Designing a nanobody against a DUF2922 domain-containing protein

The target is a DUF2922 domain-containing protein from Bacillaceae, possibly just one domain of it. Every structure and every effect on binding described here comes from computation, not experiment.

Target sequence: MSTRNLEMRFQNDENRTVTVRVPNPREDVTAEEISTVMDDILTHNVLSGTAHTIHTKVGARIVSRDIEDIAIP

Starting nanobody (VHH) sequence: QVQLQESGGGSVQAGGSLRLSCVASGSVGGIFRVDWYRQAPGKQRELVAGIHKLNSTDYGDFVKGRFTISRDNAKNTVYLQMDSLKPEDTAVYYCAALVEDDDDTLVFYWGHGTQVTVSS

Here is the predicted structure of the unmutated complex.
């Protein structure tokens, strides 16, 4: 079974990376689209109510995991 | 996991109203915030409104009092009431739920979107 996650990475005021993960992102998502959503998260303080005060986009990545089951006689 | 299903989209004349619904299912107890985003063709997705589990709300600047986000916890449903609609509100509207996973990770679950078309 194959899974893909988009990870949007931010820095908080304790120099820790905070990750917002999006399961099963669109195959054709672009860096511009990702950056715009990250800007909205910062501008509108979307993480308000968590323990994190984020202020900086660190980056984004796609993390993929493939599982191949091996039948055991 | 959280699944989100939007409904209530459609076509209206400028000045009209629509009410969008977002029904959440699955592990809904962990949701701390539900948002509506929109994306018009050729444009970037942008935040329309959000509602925190403690009922504080946010709106994108372009809303200017025309839209209202609300929640019915008994139905696990978040609503977006859209009034005074304009052609520039034409877009696919997406529901998104934000869930805390661990200390440094949150998960954003997205619905499939519902089309809103506003004619002049």
């Amino acid at each position: 079974m194959s899974t893909r996650n988009l990870e949007m990475r931010f820095q908080n005021d304790e120099n820790r990376t905070v990750t917002v993960r999006v399961p099963n992102p669109r195959e054709d998502v672009t860096a511009e689209e990702i950056s715009t959503v990250m800007d909205d998260i910062l501008t509108h303080n979307v993480l308000s109510g968590t323990a994190h005060t984020i202020h900086t986009k660190v980056g984004a990545r796609i993390v993929s995991r493939d599982i191949e089951d091996i039948a055991i006689p | 996991q959280v699944q989100l299903q939007e409904s209530g989209g459609g076509s209206v004349q400028a000045g009209g109203s629509l009410r969008l619904s977002c029904v959440a299912s699955g592990s809904v107890g962990g949701i701390f915030r539900v948002d509506w985003y929109r994306q018009a063709p050729g444009k970037q997705r942008e935040l329309v409104a959000g509602i925190h589990k403690l009922n504080s709300t946010d709106y994108g600047d372009f809303v200017k009092g025309r839209f209202t986000i609300s929640r019915d916890n008994a139905k696990n449903t978040v609503y977006l009431q859209m009034d005074s609609l304009k052609p520039e509100d034409t877009a696919v509207y997406y529901c998104a739920a934000l869930v805390e996973d661990d200390d440094d990770t949150l998960v954003f679950y997205w619905g499939h979107g519902t089309q809103v078309t506003v004619s002049s």

Residues are numbered sequentially along each chain, not by an antibody scheme. In the starting design, CDR3 lies along a target strand. The binder's Asp104, Leu106 and Phe108 make backbone hydrogen bonds with the target's Thr19 and Arg21, much as neighbouring strands do in a sheet. Its Asp101 and Asp104 form salt bridges with the target's Arg21 and Arg16, respectively, and its Val107 and Tyr109 rest against the target's Pro23.

In CDR1, Phe32 and Arg33 meet a target loop at Thr50 and Val46. The framework faces the target's helical surface: the binder's Gln39 hydrogen-bonds to Glu33, its Gln44 lies against Glu32, Glu33 and Thr36, and its Leu47 meets Asp40 and His44. Each design below mutates the working design, meaning the best so far, and is compared with it.

Design 1. On the matter of L106Y, in CDR3, predicted binding is essentially unaffected. Tyrosine keeps the leucine's backbone bonds and its contact with the target's Leu47, and the larger ring also reaches the target's Val18 and Thr50. Elsewhere, the binder's Gln39, Gln44 and Glu100 lose contacts with Glu33, Glu32 and Thr50, respectively. The site appears to have room for a ring, though gains and losses may cancel here. Leucine stays.

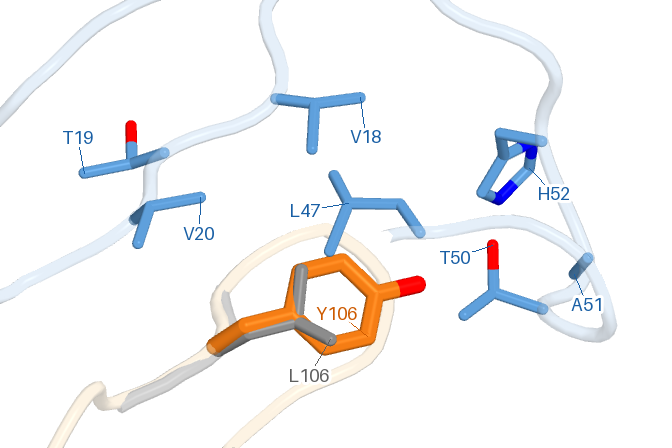
L106Y near the target's Val18, Leu47 and Thr50, with the old side chain in gray, the new one in orange and target residues in blue. The close-ups each come from a single predicted structure, whose polar contacts are dashed; a bond that most other predictions lack is treated as absent in the text.

Design 2. The outcome of F32V in CDR1, with D103V, T105P and F108T in CDR3, is a large predicted loss of binding. The variant cannot be placed reliably on the target, so its contacts are unknown. The mutations remove rings that lay against the target's Thr50, Val20 and Ile41, and proline may distort the paired stretch of CDR3. No single cause can be picked out, and the set is dropped.

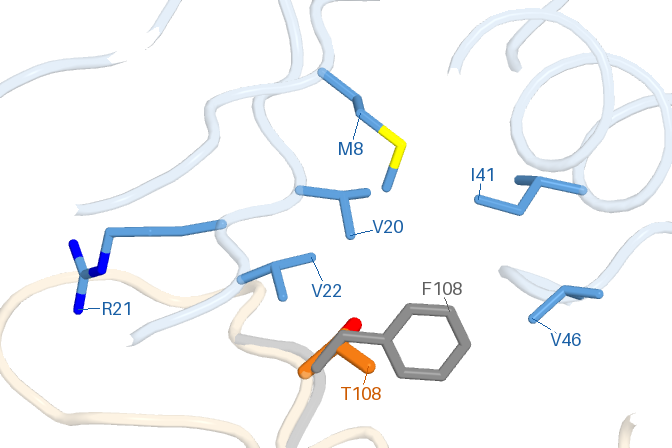
F108T, with the variant laid onto the earlier design's pose, near the target's Val20, Val22 and Ile41.

Design 3. The likely effect of R33K in CDR1, D58E in CDR2, and E100G and V107I in CDR3 is that binding gets much weaker. Again, no trustworthy pose emerges. The original residues met the target at Val46, His44 (only lightly), Thr50, and Arg21 and Pro23, respectively. Three of the mutations are chemically conservative, while glycine may loosen CDR3, but their effects cannot be separated. None is kept.

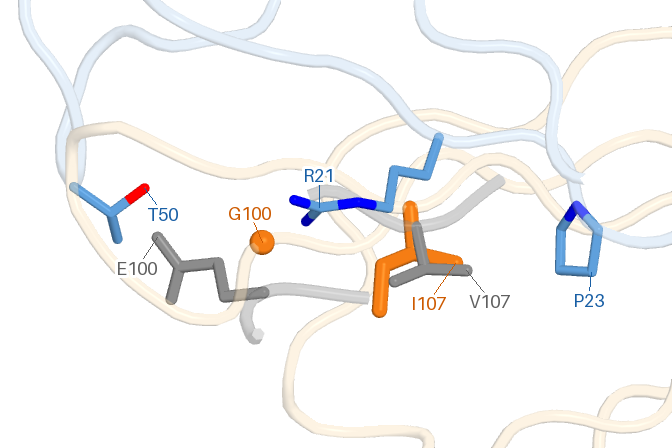
V107I and E100G beside the target's Arg21, Pro23 and Thr50.

Design 4. The F108L variant, altered in CDR3, is expected to gain affinity for the target. Phenylalanine lay against the target's Val20 and Ile41, whereas leucine lies against Val20 and Val22 and keeps the backbone bond to Arg21. A smaller, flexible hydrophobic side chain may fit more comfortably beside the strand. The gain comes even though the binder's Gln39, Gln44 and Glu100 lose the same contacts as in design 1. This becomes the working design.

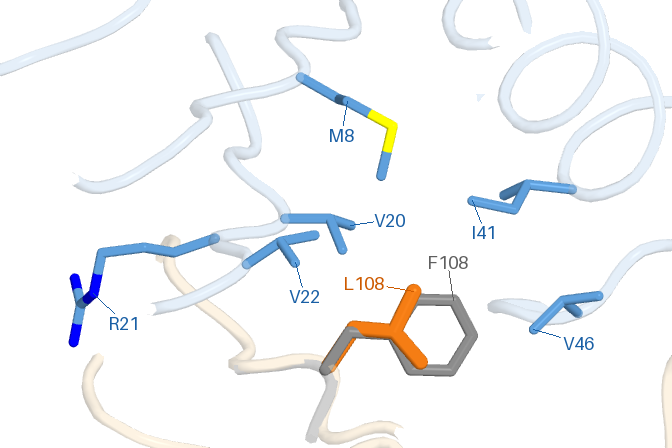
F108L among the target's Val20, Arg21, Val22 and Ile41.

Design 5. With D104T, in CDR3, predicted binding stays about the same. Threonine gives up the salt bridge to the target's Arg16 but retains the backbone bond to Thr19, and the binder's Gln44 regains contact with Glu32. The salt bridge therefore seems dispensable, as exposed ion pairs often are when water competes for both partners. The working design keeps aspartate.

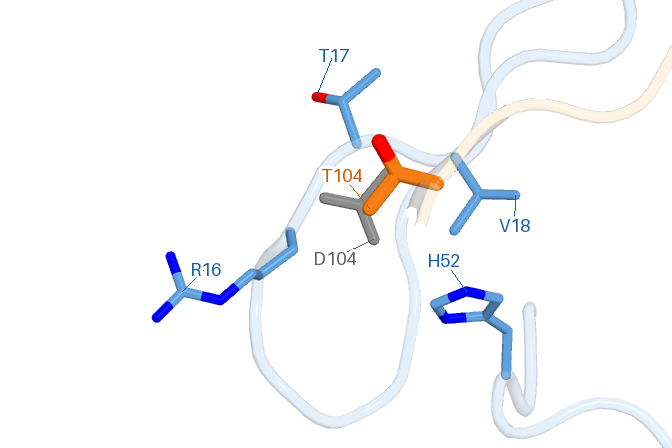
D104T beside the target's Arg16, Thr17 and Val18.

Design 6. The outcome of H52S, in CDR2, is no real change in modelled binding. The binder's histidine only grazes the target's Ser48, and serine makes no lasting contact at all, which suggests there was little to lose. The framework contacts of Gln39 and Gln44 with the target's Glu33 and Glu32 return without evident benefit. The mutation is not kept.

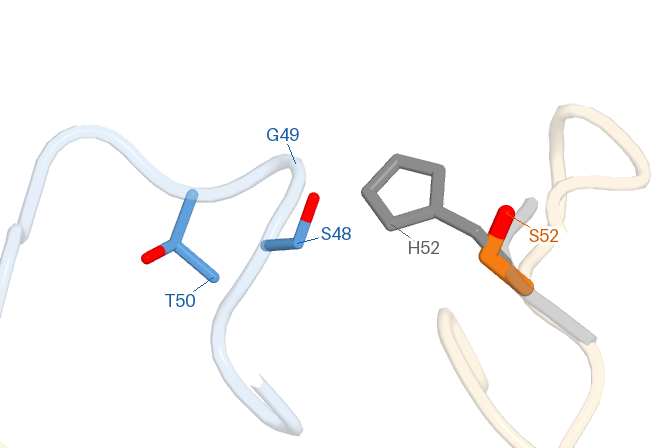
H52S near the target's Ser48, Gly49 and Thr50.

Design 7. The likely effect of H52T is that binding gets neither stronger nor weaker. Like serine, threonine loses the light touch with the target's Ser48 and offers no stable replacement, while the binder's Gln44 again meets Glu32. Small polar side chains seem to be tolerated here but too short to engage the target loop. Histidine remains.

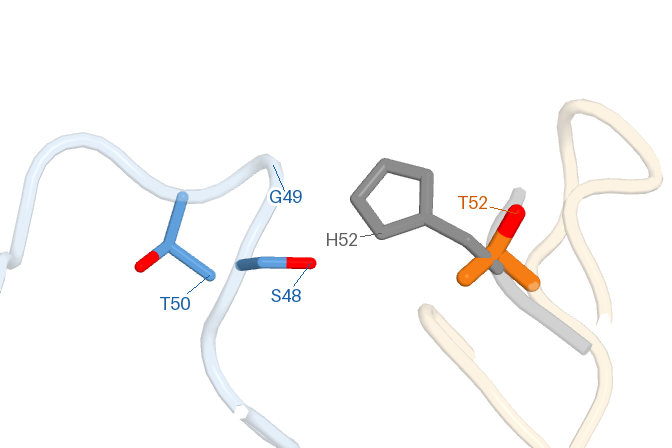
H52T near the target's loop from Ser48 to Thr50.

Design 8. The variant with F32S in CDR1, H52W in CDR2, and D104E and L106W in CDR3 is predicted to lose affinity. Trp52 spreads across the target's Val46 to Gly49, Glu104 retains the Arg16 salt bridge, and Trp106 lies against the target's Val20, Leu47 and Thr50. Ser32, however, gives up the phenylalanine's hold on the target's Leu47, Gly49 and Thr50. That loss, or crowding by the tryptophans, may outweigh the added contact. The set is dropped.

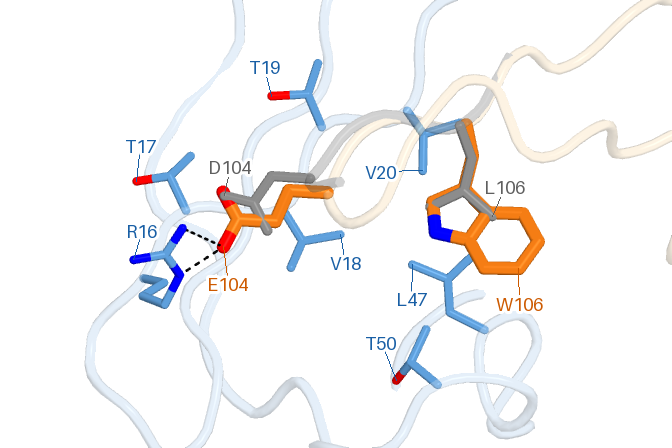
L106W and D104E with the target's Arg16, Val20, Leu47 and Thr50.

Design 9. On the matter of D104R, L106F, V107E and L108I, all in CDR3, predicted binding suffers. Arg104 hydrogen-bonds to the backbone of the target's Thr17, but puts a positive charge beside Arg16 where a salt bridge used to be. Phe106 reaches the target's Val18, Val20, Leu47 and Thr50. Glu107 gains a salt bridge to Arg21 but lets go of Pro23, and Ile108 loses Val22. Repulsion and lost nonpolar contact are plausible causes, though neither is isolated. The working design stands.

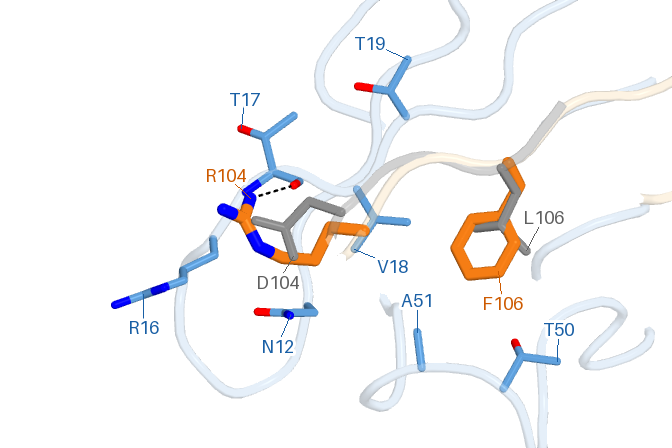
L106F and D104R with the target's Arg16, Thr17, Val18 and Thr50.

Design 10. The outcome of F32Y and R33K in CDR1, with D102F and T105I in CDR3, is a large predicted loss of binding. No dependable pose is found. The CDR1 mutations alter residues that sat against the target loop from Val46 to Thr50, while the CDR3 mutations put hydrophobic groups where there was little or no target contact. Either pair could be responsible, and neither is kept.

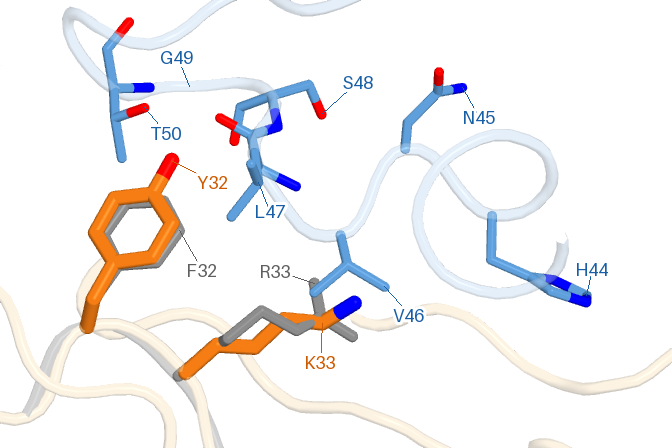
F32Y and R33K, with the variant laid onto the earlier design's pose, beside the target's Val46, Leu47, Gly49 and Thr50.

Design 11. The likely effect of H52Y, in CDR2, is that binding gets weaker. Where histidine merely brushed the target's Ser48, tyrosine hydrogen-bonds to it and to the backbone of Asn45 and Val46, so the contacts alone do not explain the result. Perhaps the new bonds fail to repay the cost of stripping water from the hydroxyl and the loop. Histidine stays.

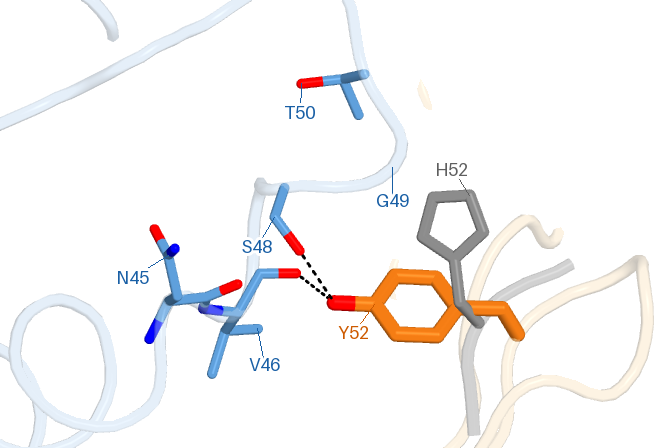
H52Y beside the target's Asn45, Val46 and Ser48.

Design 12. The D104A variant, altered in CDR3, is expected to lose affinity. Alanine keeps the backbone bond to the target's Thr19 and loses the salt bridge to Arg16. Threonine did the same at no cost, so charge is an incomplete explanation. Alanine may be too small to cover this surface, and it favors strand geometry less than threonine does. It is not kept.

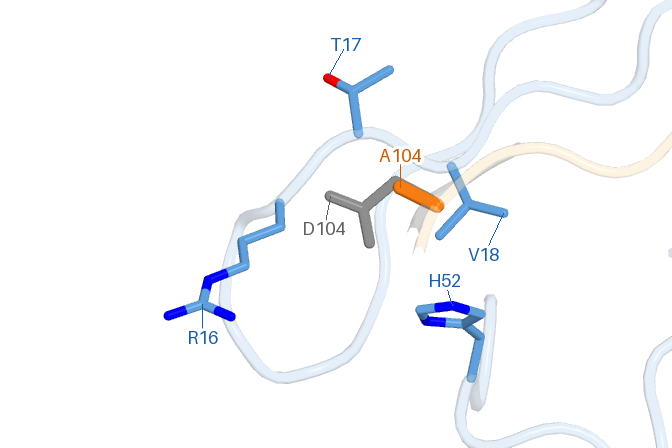
D104A beside the target's Arg16, Thr17 and Val18.

Design 13. With R33K alone, in CDR1, predicted binding declines. Arginine rests against the target's Val46, whereas lysine hardly reaches it. Both are positive, so the difference probably lies in arginine's length and its broad, flat tip. This mutation may have contributed to the losses in designs 3 and 10. Arginine stays.

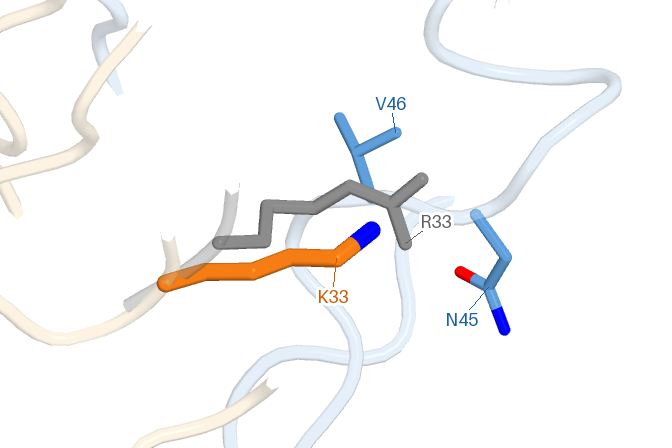
R33K beside the target's Asn45 and Val46.

Design 14. The outcome of F32L in CDR1, Y59E in CDR2, and T105R and V107G in CDR3 is a large predicted loss of binding. The pose becomes too uncertain to read. The binder's Phe32 had covered part of the target loop, and its Val107 had met Arg21 and Pro23, while the other two positions made only faint contact. Glycine may destabilize the strand pairing, and Arg105 could repel the target's Arg21, but these are guesses. The set is dropped.

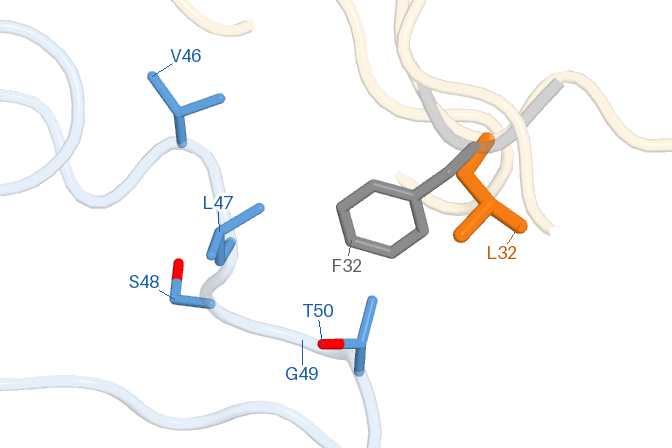
F32L, with the variant laid onto the earlier design's pose, near the target's Leu47, Gly49 and Thr50.

Design 15. The likely effect of H52F in CDR2, with E100R, D101E and D104L in CDR3, is that binding gets stronger. Phe52 lies against the target's Val46 and Ser48, offering a ring without tyrosine's hydroxyl. Arg100 turns a faint touch with the target's Thr50 into firmer contact and hydrogen-bonds to the backbone of Gly49. Glu101 preserves the salt bridge to Arg21. Leu104 rests against the target's Arg16, whose salt bridge passes to the binder's Asp103. The credit belongs to the four mutations together, and all enter the working design.

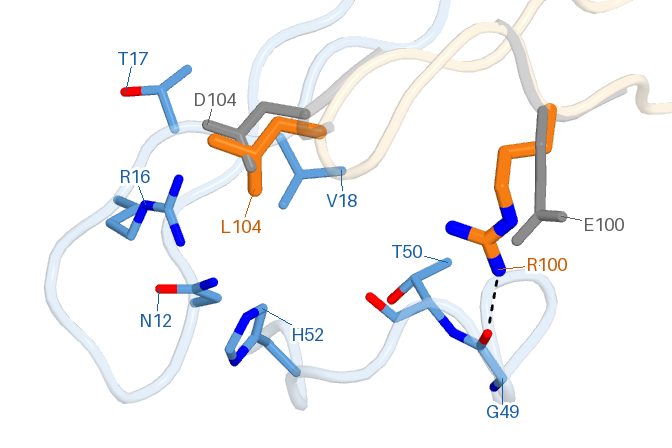
D104L and E100R with the target's Arg16, Val18, Gly49 and Thr50.

Design 16. The L106F variant, altered in CDR3, is predicted to gain affinity. Phenylalanine retains the leucine's backbone bonds and its contacts with the target's Val20, Leu47 and Thr50, and adds Val18. The binder's Leu104 now also meets Val18, and its Leu98 meets Val46, although Gln39 loses its bond to Glu33. The ring probably fills the largely nonpolar patch between the target's strand and loop more completely. Tyrosine's neutral result may reflect its hydroxyl or the different surrounding sequence, and the loss in design 9 may have come from the accompanying mutations. L106F is kept.

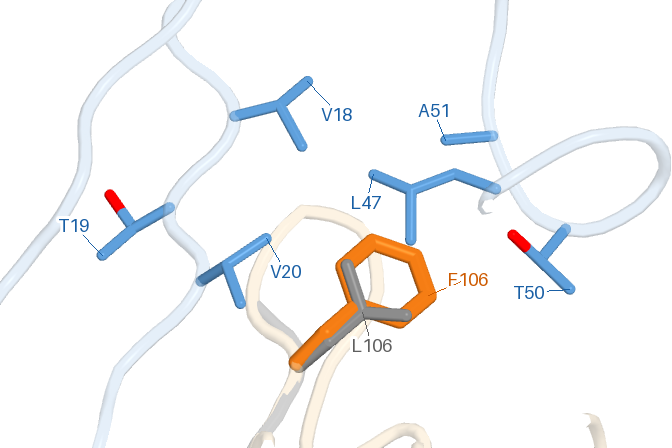
L106F among the target's Val18, Val20, Leu47 and Thr50.

Design 16 is the best overall, carrying H52F, E100R, D101E, D104L, L106F and F108L. It is predicted to bind far better than the starting design, and its interface is modelled with confidence.

Final sequence: QVQLQESGGGSVQAGGSLRLSCVASGSVGGIFRVDWYRQAPGKQRELVAGIFKLNSTDYGDFVKGRFTISRDNAKNTVYLQMDSLKPEDTAVYYCAALVREDDLTFVLYWGHGTQVTVSS

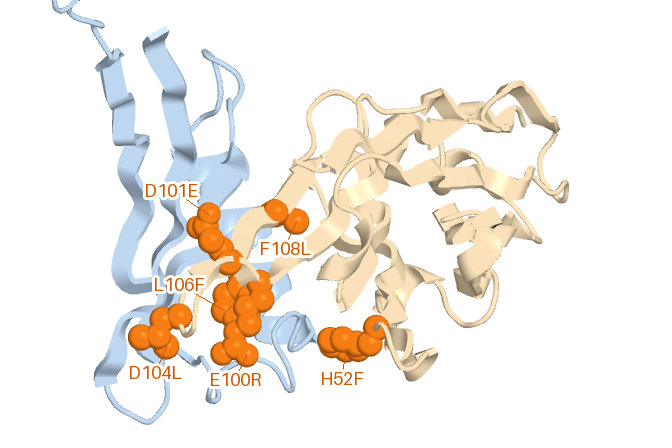
The whole final complex, with the target in pale blue, the binder in pale orange and the side chains that differ from the start as orange spheres.

What does this target want from a binder? The predictions favor a CDR3 that pairs its backbone with the target's Thr19 and Arg21 and lays well-fitted hydrophobic side chains alongside. The clearest preferences are phenylalanine at binder position 106, between the target's Val18, Val20, Leu47 and Thr50, and leucine at 108, beside Val22. Arginine at binder position 33 is preferred to lysine against the target's Val46.

With support only as a group, the predictions also favor the binder's Phe52 and Arg100 against the target loop, Leu104 over the target's Arg16 and Val18, and Glu101 facing Arg21, with Asp103 left to pair with Arg16. The binder's Phe32 and Val107 seem worth retaining, since every design that changes them fares worse, though always with other mutations present. The framework stays against the target's helical surface, but the contacts of Gln39 and Gln44 come and go without tracking the outcome.

The predictions argue against lysine at binder position 33, tyrosine at 52 and alanine at 104. Less certainly, they discourage a positive charge beside the target's Arg16, and glycine or proline in the paired stretch of CDR3.